Nanobody swaps against a cyanobacterial DUF433 protein

A tryptophan set in a helix is the most distinctive residue of this site on a DUF433 domain-containing protein from Cyanobacteriota. The site also takes in tyrosines, glutamines and an acidic C-terminal stretch. Every structure and every effect on binding described here comes from computation, not experiment.

Target: MNKRTQLLEVIAALPEELVDQALNYVQMLQHPIQITPGVCGGQARIRNTRIPLWTLVSYRQQGAPDEELLANYPGLTAEDLSAAWHYYEQNPEQIDQEIAQDDLV

Starting nanobody (VHH): EVQLVESGGGLVKPGGSLRLSCAASGRTLRYDSVAWFRQAPGKEREFVSAIKNRGSTHYADSVKGRFTISRDNAKNSLYLQMNSLRAEDTAVYYCAAGKLAGRVRIPEDYDYWGQGTLVTVSS

In silico complex, binder last:
Amino acid sequence: MNKRTQLLEVIAALPEELVDQALNYVQMLQHPIQITPGVCGGQARIRNTRIPLWTLVSYRQQGAPDEELLANYPGLTAEDLSAAWHYYEQNPEQIDQEIAQDDLV
Amino acid sequence: EVQLVESGGGLVKPGGSLRLSCAASGRTLRYDSVAWFRQAPGKEREFVSAIKNRGSTHYADSVKGRFTISRDNAKNSLYLQMNSLRAEDTAVYYCAAGKLAGRVRIPEDYDYWGQGTLVTVSS
């Protein structure tokens, strides 16, 4: 039994009222950094979690190794962290500003 | 298992001093925002002081100039030096940790709490 074929059959039989939810989940698997109005203040976050990207970057800047981050956030994977670091490399001013603003509150 | 254990509470006269300690195990406090909250009888838990994960310190207006928060990373411990104590400082004091992001003054934004240590300021 091919897992891809099984997945396609499950999706094809999915009730219409659940299709949007399933599509969002699949898109989240392909794009691990999400921006959603009203979640984490609209800041970039890891998948469907409430972990803002800037918090992970802030930990790393203070010397936390990836292993310690994974231990502190059991739902995260090494791939999540790699995606976070790549996002930071592409959006350094956005993330640096968020870190600086957090220090004020 | 993460544990926070407060100590140093007791009975003290007005104008006196106490030093509260909070020892952590199962988690390194060095990277956290860490805080002291207090709860007086019949009142809601209120913010006292915090150290943000990057080192800035915050104080409730009622304790500024009298209380000093500090952290010893080598001992994985948080402290609150309380000077010029007043009767209204009487409360159970709680250590809180685990927060990386958001608002240091909001109790719901902290993941780990100690059991509390009683401070009584009375003649």

Numbering runs sequentially along each chain, not by an antibody scheme. Each candidate is made from, and compared with, the best design so far, called the reference. The first reference is the starting nanobody, which cannot be placed reliably on the target.

1. The variant with Arg54→Thr, in the binder's CDR2, is predicted to bind worse. A long, positive side chain gives way to a short, neutral one. Neither design has a dependable pose, so no particular contact explains the loss.

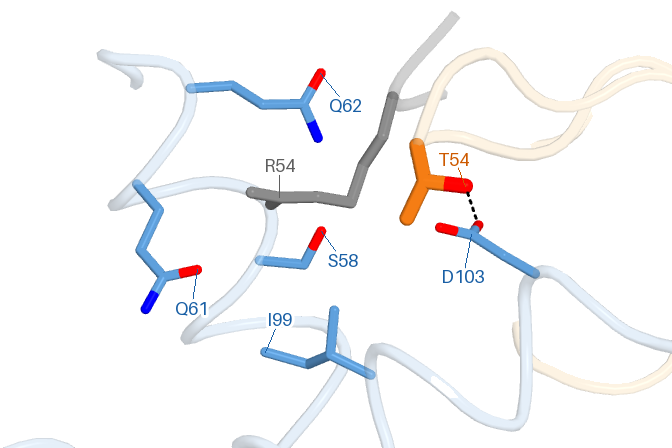
Arg54→Thr, with the old side chain gray, the new one orange, and target Ser58, Gln61, Gln62, Ile99 and Asp103 blue. The close-ups each come from a single predicted structure, whose polar contacts are dashed; the text follows the consensus of the predictions, so the two can differ.

2. For predicted binding, Gly102→Lys in CDR3 is detrimental. Lysine adds bulk and restricts a flexible backbone, which may not suit this loop, but the placement remains uncertain.

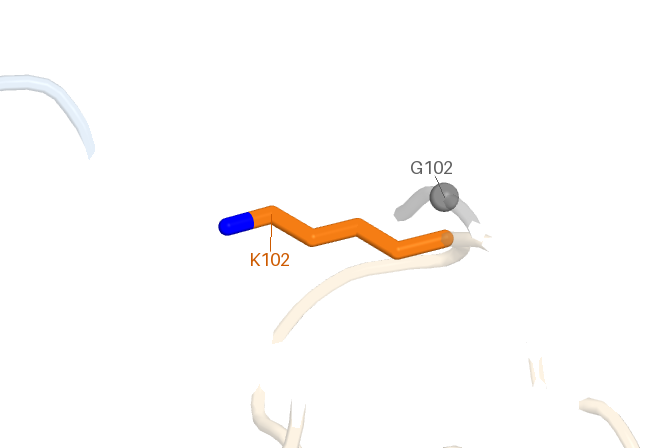
Gly102→Lys, with the old binder laid onto the new pose and no target residue near enough to draw.

3. Given Tyr31→Leu in CDR1, Arg54→Glu and His58→Phe in CDR2, and Leu100→Tyr in CDR3, modelled binding drops. Reversing a positive charge could be costly against an acidic site, though no reliable contacts support that reading.

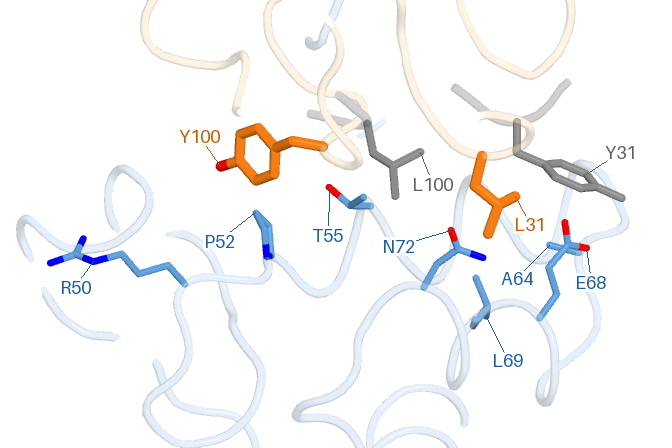
Tyr31→Leu and Leu100→Tyr, with target residues including Arg50, Thr55, Ala64 and Glu68.

4. The candidate with Asn53→His and Ser56→Asp in CDR2, plus Leu100→Asn and Gly102→Lys in CDR3, is expected to bind worse. Its position on the target is unresolved. The lysine, already unfavorable alone, may contribute.

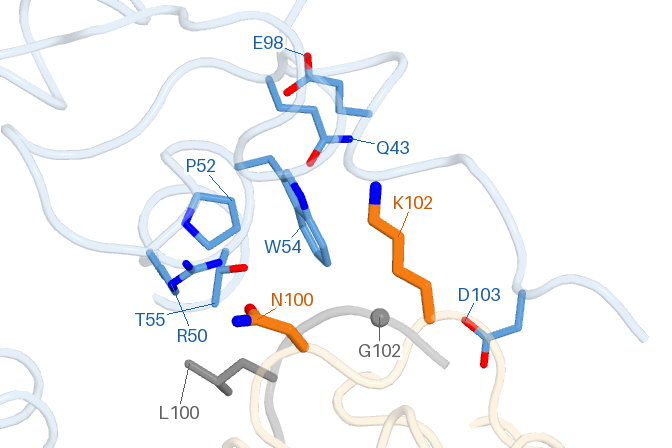
Gly102→Lys and Leu100→Asn, with target residues including Arg50, Pro52, Trp54 and Asp103.

5. For computed binding, combining Arg27→Gln and Tyr31→Leu in CDR1, Lys52→Pro in CDR2 and Leu100→Phe in CDR3 is detrimental. The binder sheds positive charge and takes on a rigid proline, but without a trustworthy pose the cause stays open.

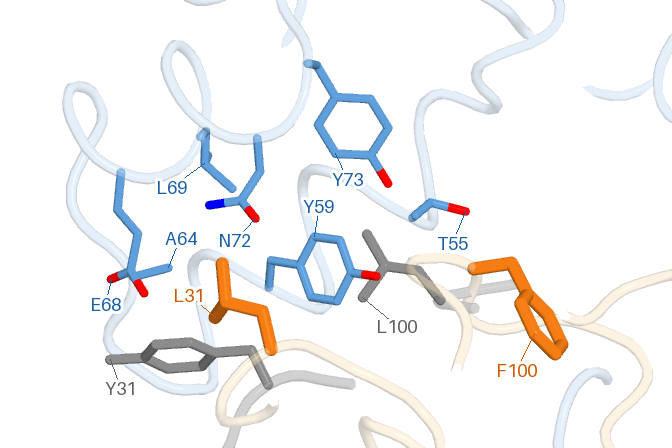
Tyr31→Leu and Leu100→Phe, with target residues including Tyr59, Ala64, Glu68 and Tyr73.

6. With Tyr31→Ile in CDR1 and Lys52→Thr, Arg54→His and Ser56→His in CDR2, predicted binding falls. Histidine is mostly neutral, so CDR2 again loses positive charge. No settled interface is available to test that explanation.

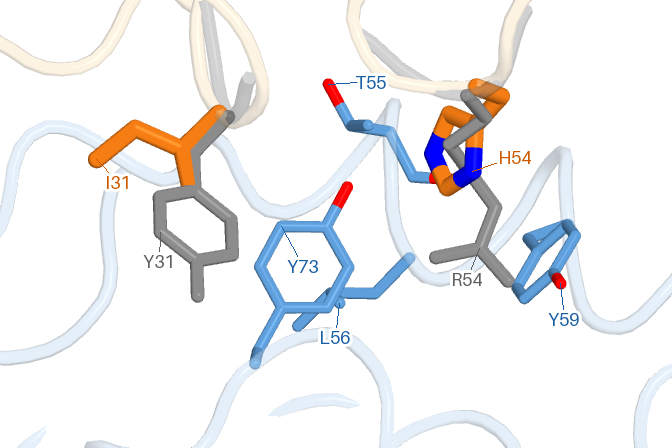
Arg54→His and Tyr31→Ile, with the old binder laid onto the new pose, beside target Thr55, Leu56, Tyr59 and Tyr73.

7. The variant carrying Arg27→Gly and Arg30→Thr in CDR1 and Arg54→Lys in CDR2 is predicted to bind worse. Lysine preserves the charge at binder position 54, so the cost may lie in losing arginine's forked hydrogen-bonding tip, or in the CDR1 swaps. The pose is still too doubtful to tell.

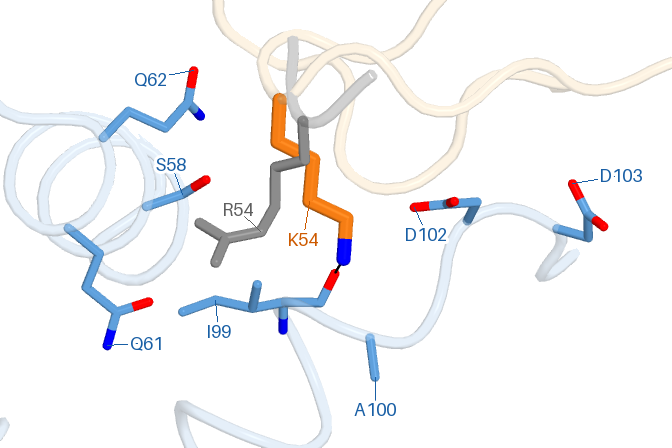
Arg54→Lys, with target residues including Ser58, Gln61, Gln62 and Ile99.

8. For modelled binding, Asn53→Thr in CDR2 is about neutral. This candidate does take up a defined pose, with the threonine resting against target Tyr59. That contact brings no clear advantage, and the starting nanobody remains the reference.

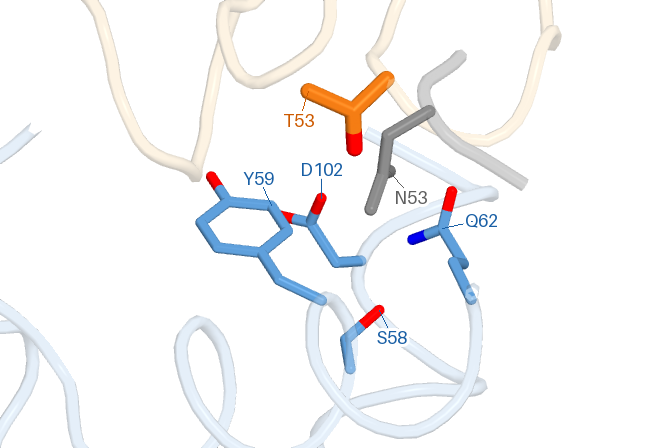
Asn53→Thr, with target Ser58, Tyr59, Gln62 and Asp102.

9. Given Leu29→Ile in CDR1, His58→Arg in CDR2 and Arg103→Asp in CDR3, predicted binding rises. An uncertain placement gives way to a defined one, in which binder Arg58 hydrogen-bonds to the backbone of target Asp103 and Val105. Arginine's reach and hydrogen-bond donors plausibly suit this acidic chain end. Binder Asp103 only grazes target Val105, and binder Ile29 makes no lasting contact, but either could act indirectly, so the credit stays shared. All three swaps enter the new reference.

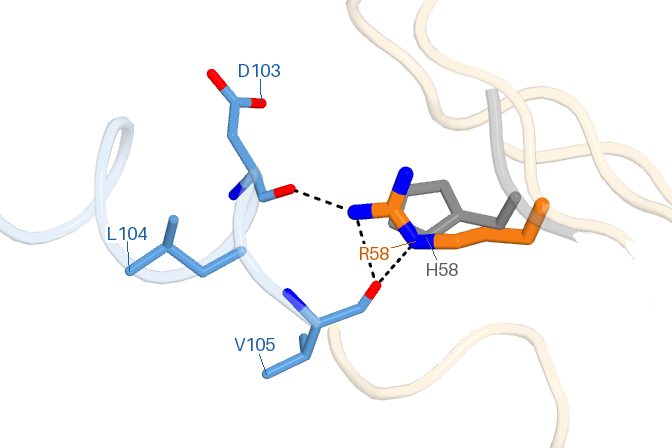
His58→Arg, with target Asp103, Leu104 and Val105.

10. The candidate with Arg30→Asn in CDR1, Arg54→Leu in CDR2, and Gly102→Val and Asp103→Trp in CDR3 is expected to bind far worse. The defined pose is lost. In the reference, binder Arg54 hydrogen-bonds to target Ser58 and Gln61 and lies against Ile99; leucine could supply only the packing. The backbone of binder Gly102 bonds to target Asp102, an arrangement that valine may crowd. Binder Arg30 and Asp103 merely brush target Gln62 and Val105, respectively.

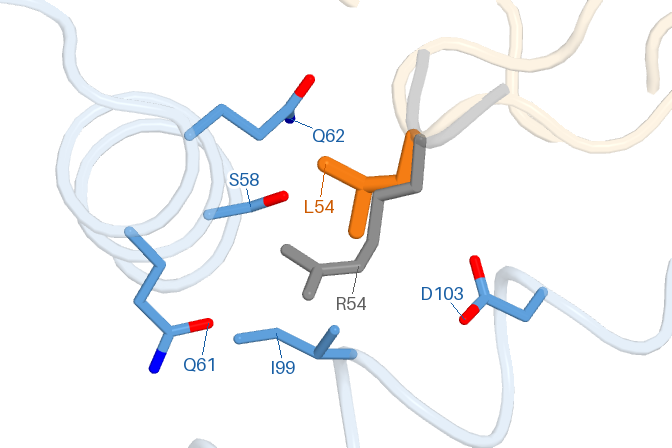
Arg54→Leu, with the variant laid onto the earlier design's pose, beside target Ser58, Gln61, Gln62, Ile99 and Asp103.

11. For computed binding, Gly98→Ser in CDR3 is detrimental. The glycine has no persistent target contact, yet the variant can no longer be placed reliably. Direct contacts do not explain this result.

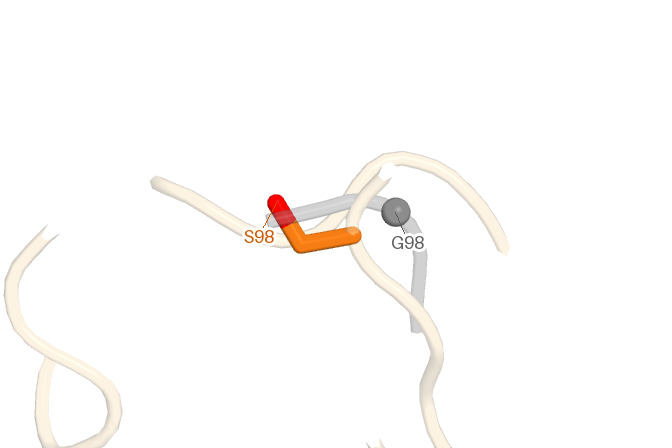
Gly98→Ser, with no target residue close enough to draw.

12. With Tyr31→Pro in CDR1, Arg54→Tyr and Arg58→Ile in CDR2, and Asp103→Pro in CDR3, modelled binding drops sharply. No dependable pose survives. In the reference, binder Tyr31 nestles against target Tyr59, Ala64 and Glu68 and hydrogen-bonds to that glutamate. Its ring is removed along with the arginines that bond to the target's helix and tail, so several anchors probably fail together. The prolines may also distort their loops.

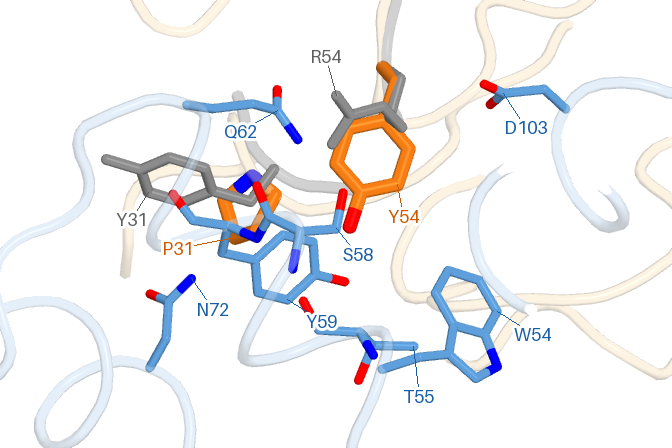
Arg54→Tyr and Tyr31→Pro, with the variant laid onto the earlier design's pose, among target residues including Trp54, Ser58, Tyr59 and Gln62.

13. The variant with Tyr31→Ala in CDR1 and Asn53→Asp and Ser56→Asp in CDR2 is predicted to bind worse. Its placement becomes uncertain, and alanine is probably too small to replace the tyrosine's packing. In the reference, binder Asn53 makes a backbone hydrogen bond to target Gln62, while binder Ser56 lightly touches target Asp103. Aspartates here may be repelled by the acidic tail.

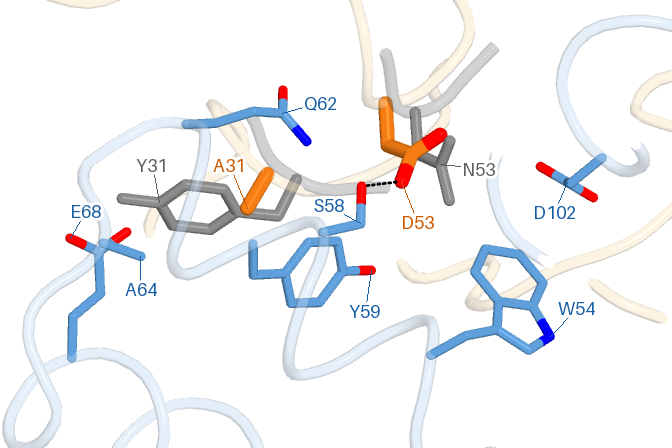
Asn53→Asp and Tyr31→Ala, with target residues including Tyr59, Gln62, Glu68 and Asp102.

14. For predicted binding, the CDR3 set Gly98→Ser, Ala101→Gly, Val104→Ile and Asp109→Leu is beneficial. Binder Ile104 forms a backbone-to-backbone hydrogen bond with target Val105, where the old valine had no stable contact. Binder Gly101 gives up alanine's packing against target Trp54 and only skims that ring and Asp102. Binder positions 98 and 109 still make no consistent contact.

Elsewhere, binder Asp32 gains a hydrogen bond to target Tyr59. Binder Lys99 takes over from Leu100 against target Tyr73 and adds a backbone hydrogen bond to it. These shifts suggest that the loop reseats. Ser98, unfavorable alone, may be either accommodated or outweighed. All four swaps are carried forward.

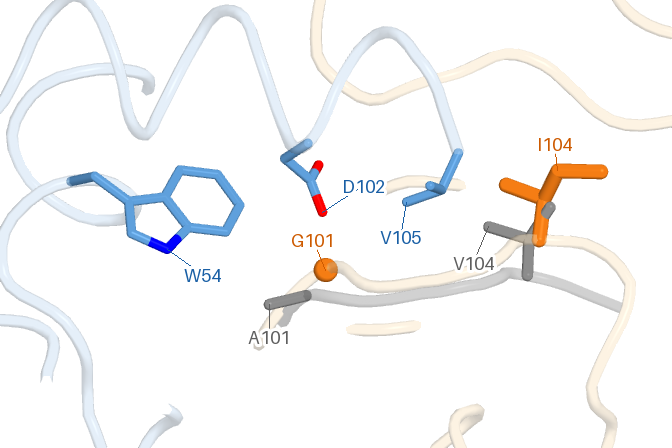
Ala101→Gly and Val104→Ile, with target Trp54, Asp102 and Val105.

15. Given Ser33→Asp in CDR1, computed binding rises. The serine has no steady partner, and the aspartate sits near the like charge of target Asp102, which does not explain a gain. However, binder Asn53 acquires a hydrogen bond to that same target residue, so the benefit may be indirect. This candidate becomes the reference.

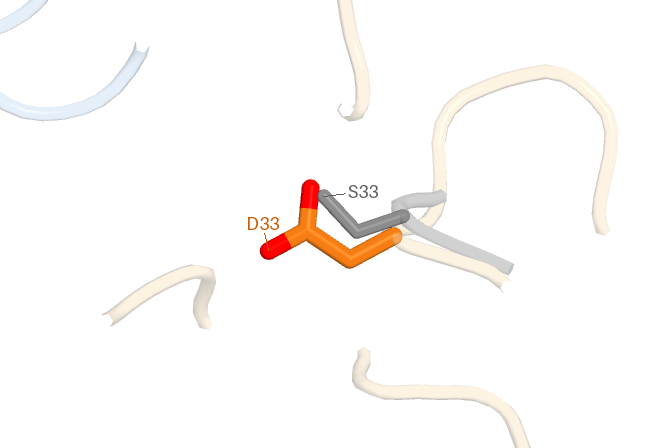
Ser33→Asp, with no target residue within drawing range.

16. The candidate with Lys52→His and Arg54→His in CDR2 and Leu100→Trp in CDR3 is predicted to bind far worse. It loses the defined pose. In the reference, binder Lys52 forms a salt bridge with target Asp102, hydrogen-bonds to its backbone, and lies along Asp102, Asp103 and Val105. Binder Arg54 bonds to target Ser58 and Gln61 while resting on Gln62 and Ile99. Histidines probably lack the reach and charge for these roles, and tryptophan may be too bulky where binder Leu100 meets target Ile51.

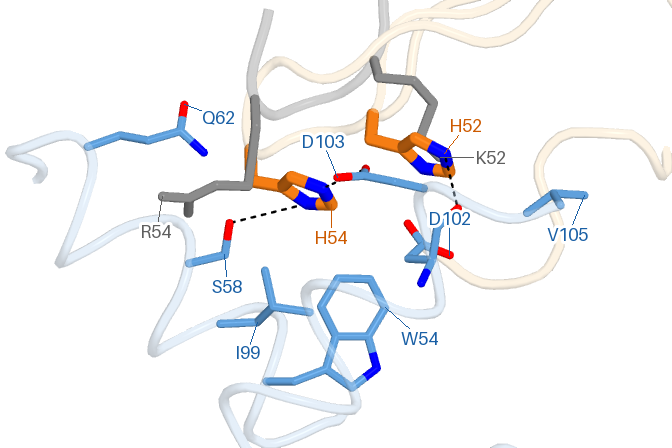
Arg54→His and Lys52→His, with target residues including Ser58, Ile99, Asp102 and Val105.

The best design overall is candidate 15, which carries Leu29→Ile, Ser33→Asp, His58→Arg, Gly98→Ser, Ala101→Gly, Arg103→Asp, Val104→Ile and Asp109→Leu. It is predicted to bind far better than the start, with moderate confidence in its modelled interface.

Final nanobody: EVQLVESGGGLVKPGGSLRLSCAASGRTIRYDDVAWFRQAPGKEREFVSAIKNRGSTRYADSVKGRFTISRDNAKNSLYLQMNSLRAEDTAVYYCAASKLGGDIRIPELYDYWGQGTLVTVSS

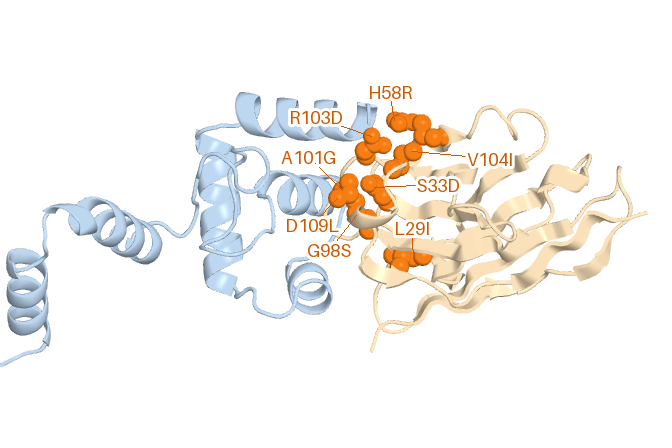
The whole final complex, with the target pale blue, the binder pale orange, and side chains that differ from the start as orange spheres.

Against this target, the predictions favor long, positive, hydrogen-bonding side chains in CDR2. Binder Lys52 pairs with target Asp102, binder Arg54 reaches target Ser58 and Gln61, and binder Arg58 holds the backbone of target Asp103. Beside them, the binder's small, polar Asn53 links target Gln62 and Asp102.

In CDR1, they favor an aromatic Tyr31 against target Tyr59, Gln62 and Ala64, with binder Arg27 and Thr28 hydrogen-bonding around target Glu68 and Asn72. Aspartate at binder position 33 is the only gain isolated to one swap. In CDR3, Lys99 and an aliphatic Leu100 cover target Tyr73 and Ile51, while the backbones of binder Gly102 and Ile104 engage the target's tail.

The predictions argue most directly against shortening binder Arg54 to threonine, putting a bulky residue in place of Gly102, or introducing Ser98 without its accompanying swaps. Replacing binder Tyr31, Lys52 or Leu100, or adding acids to CDR2, also looks unfavorable, although that evidence comes only from combined swaps.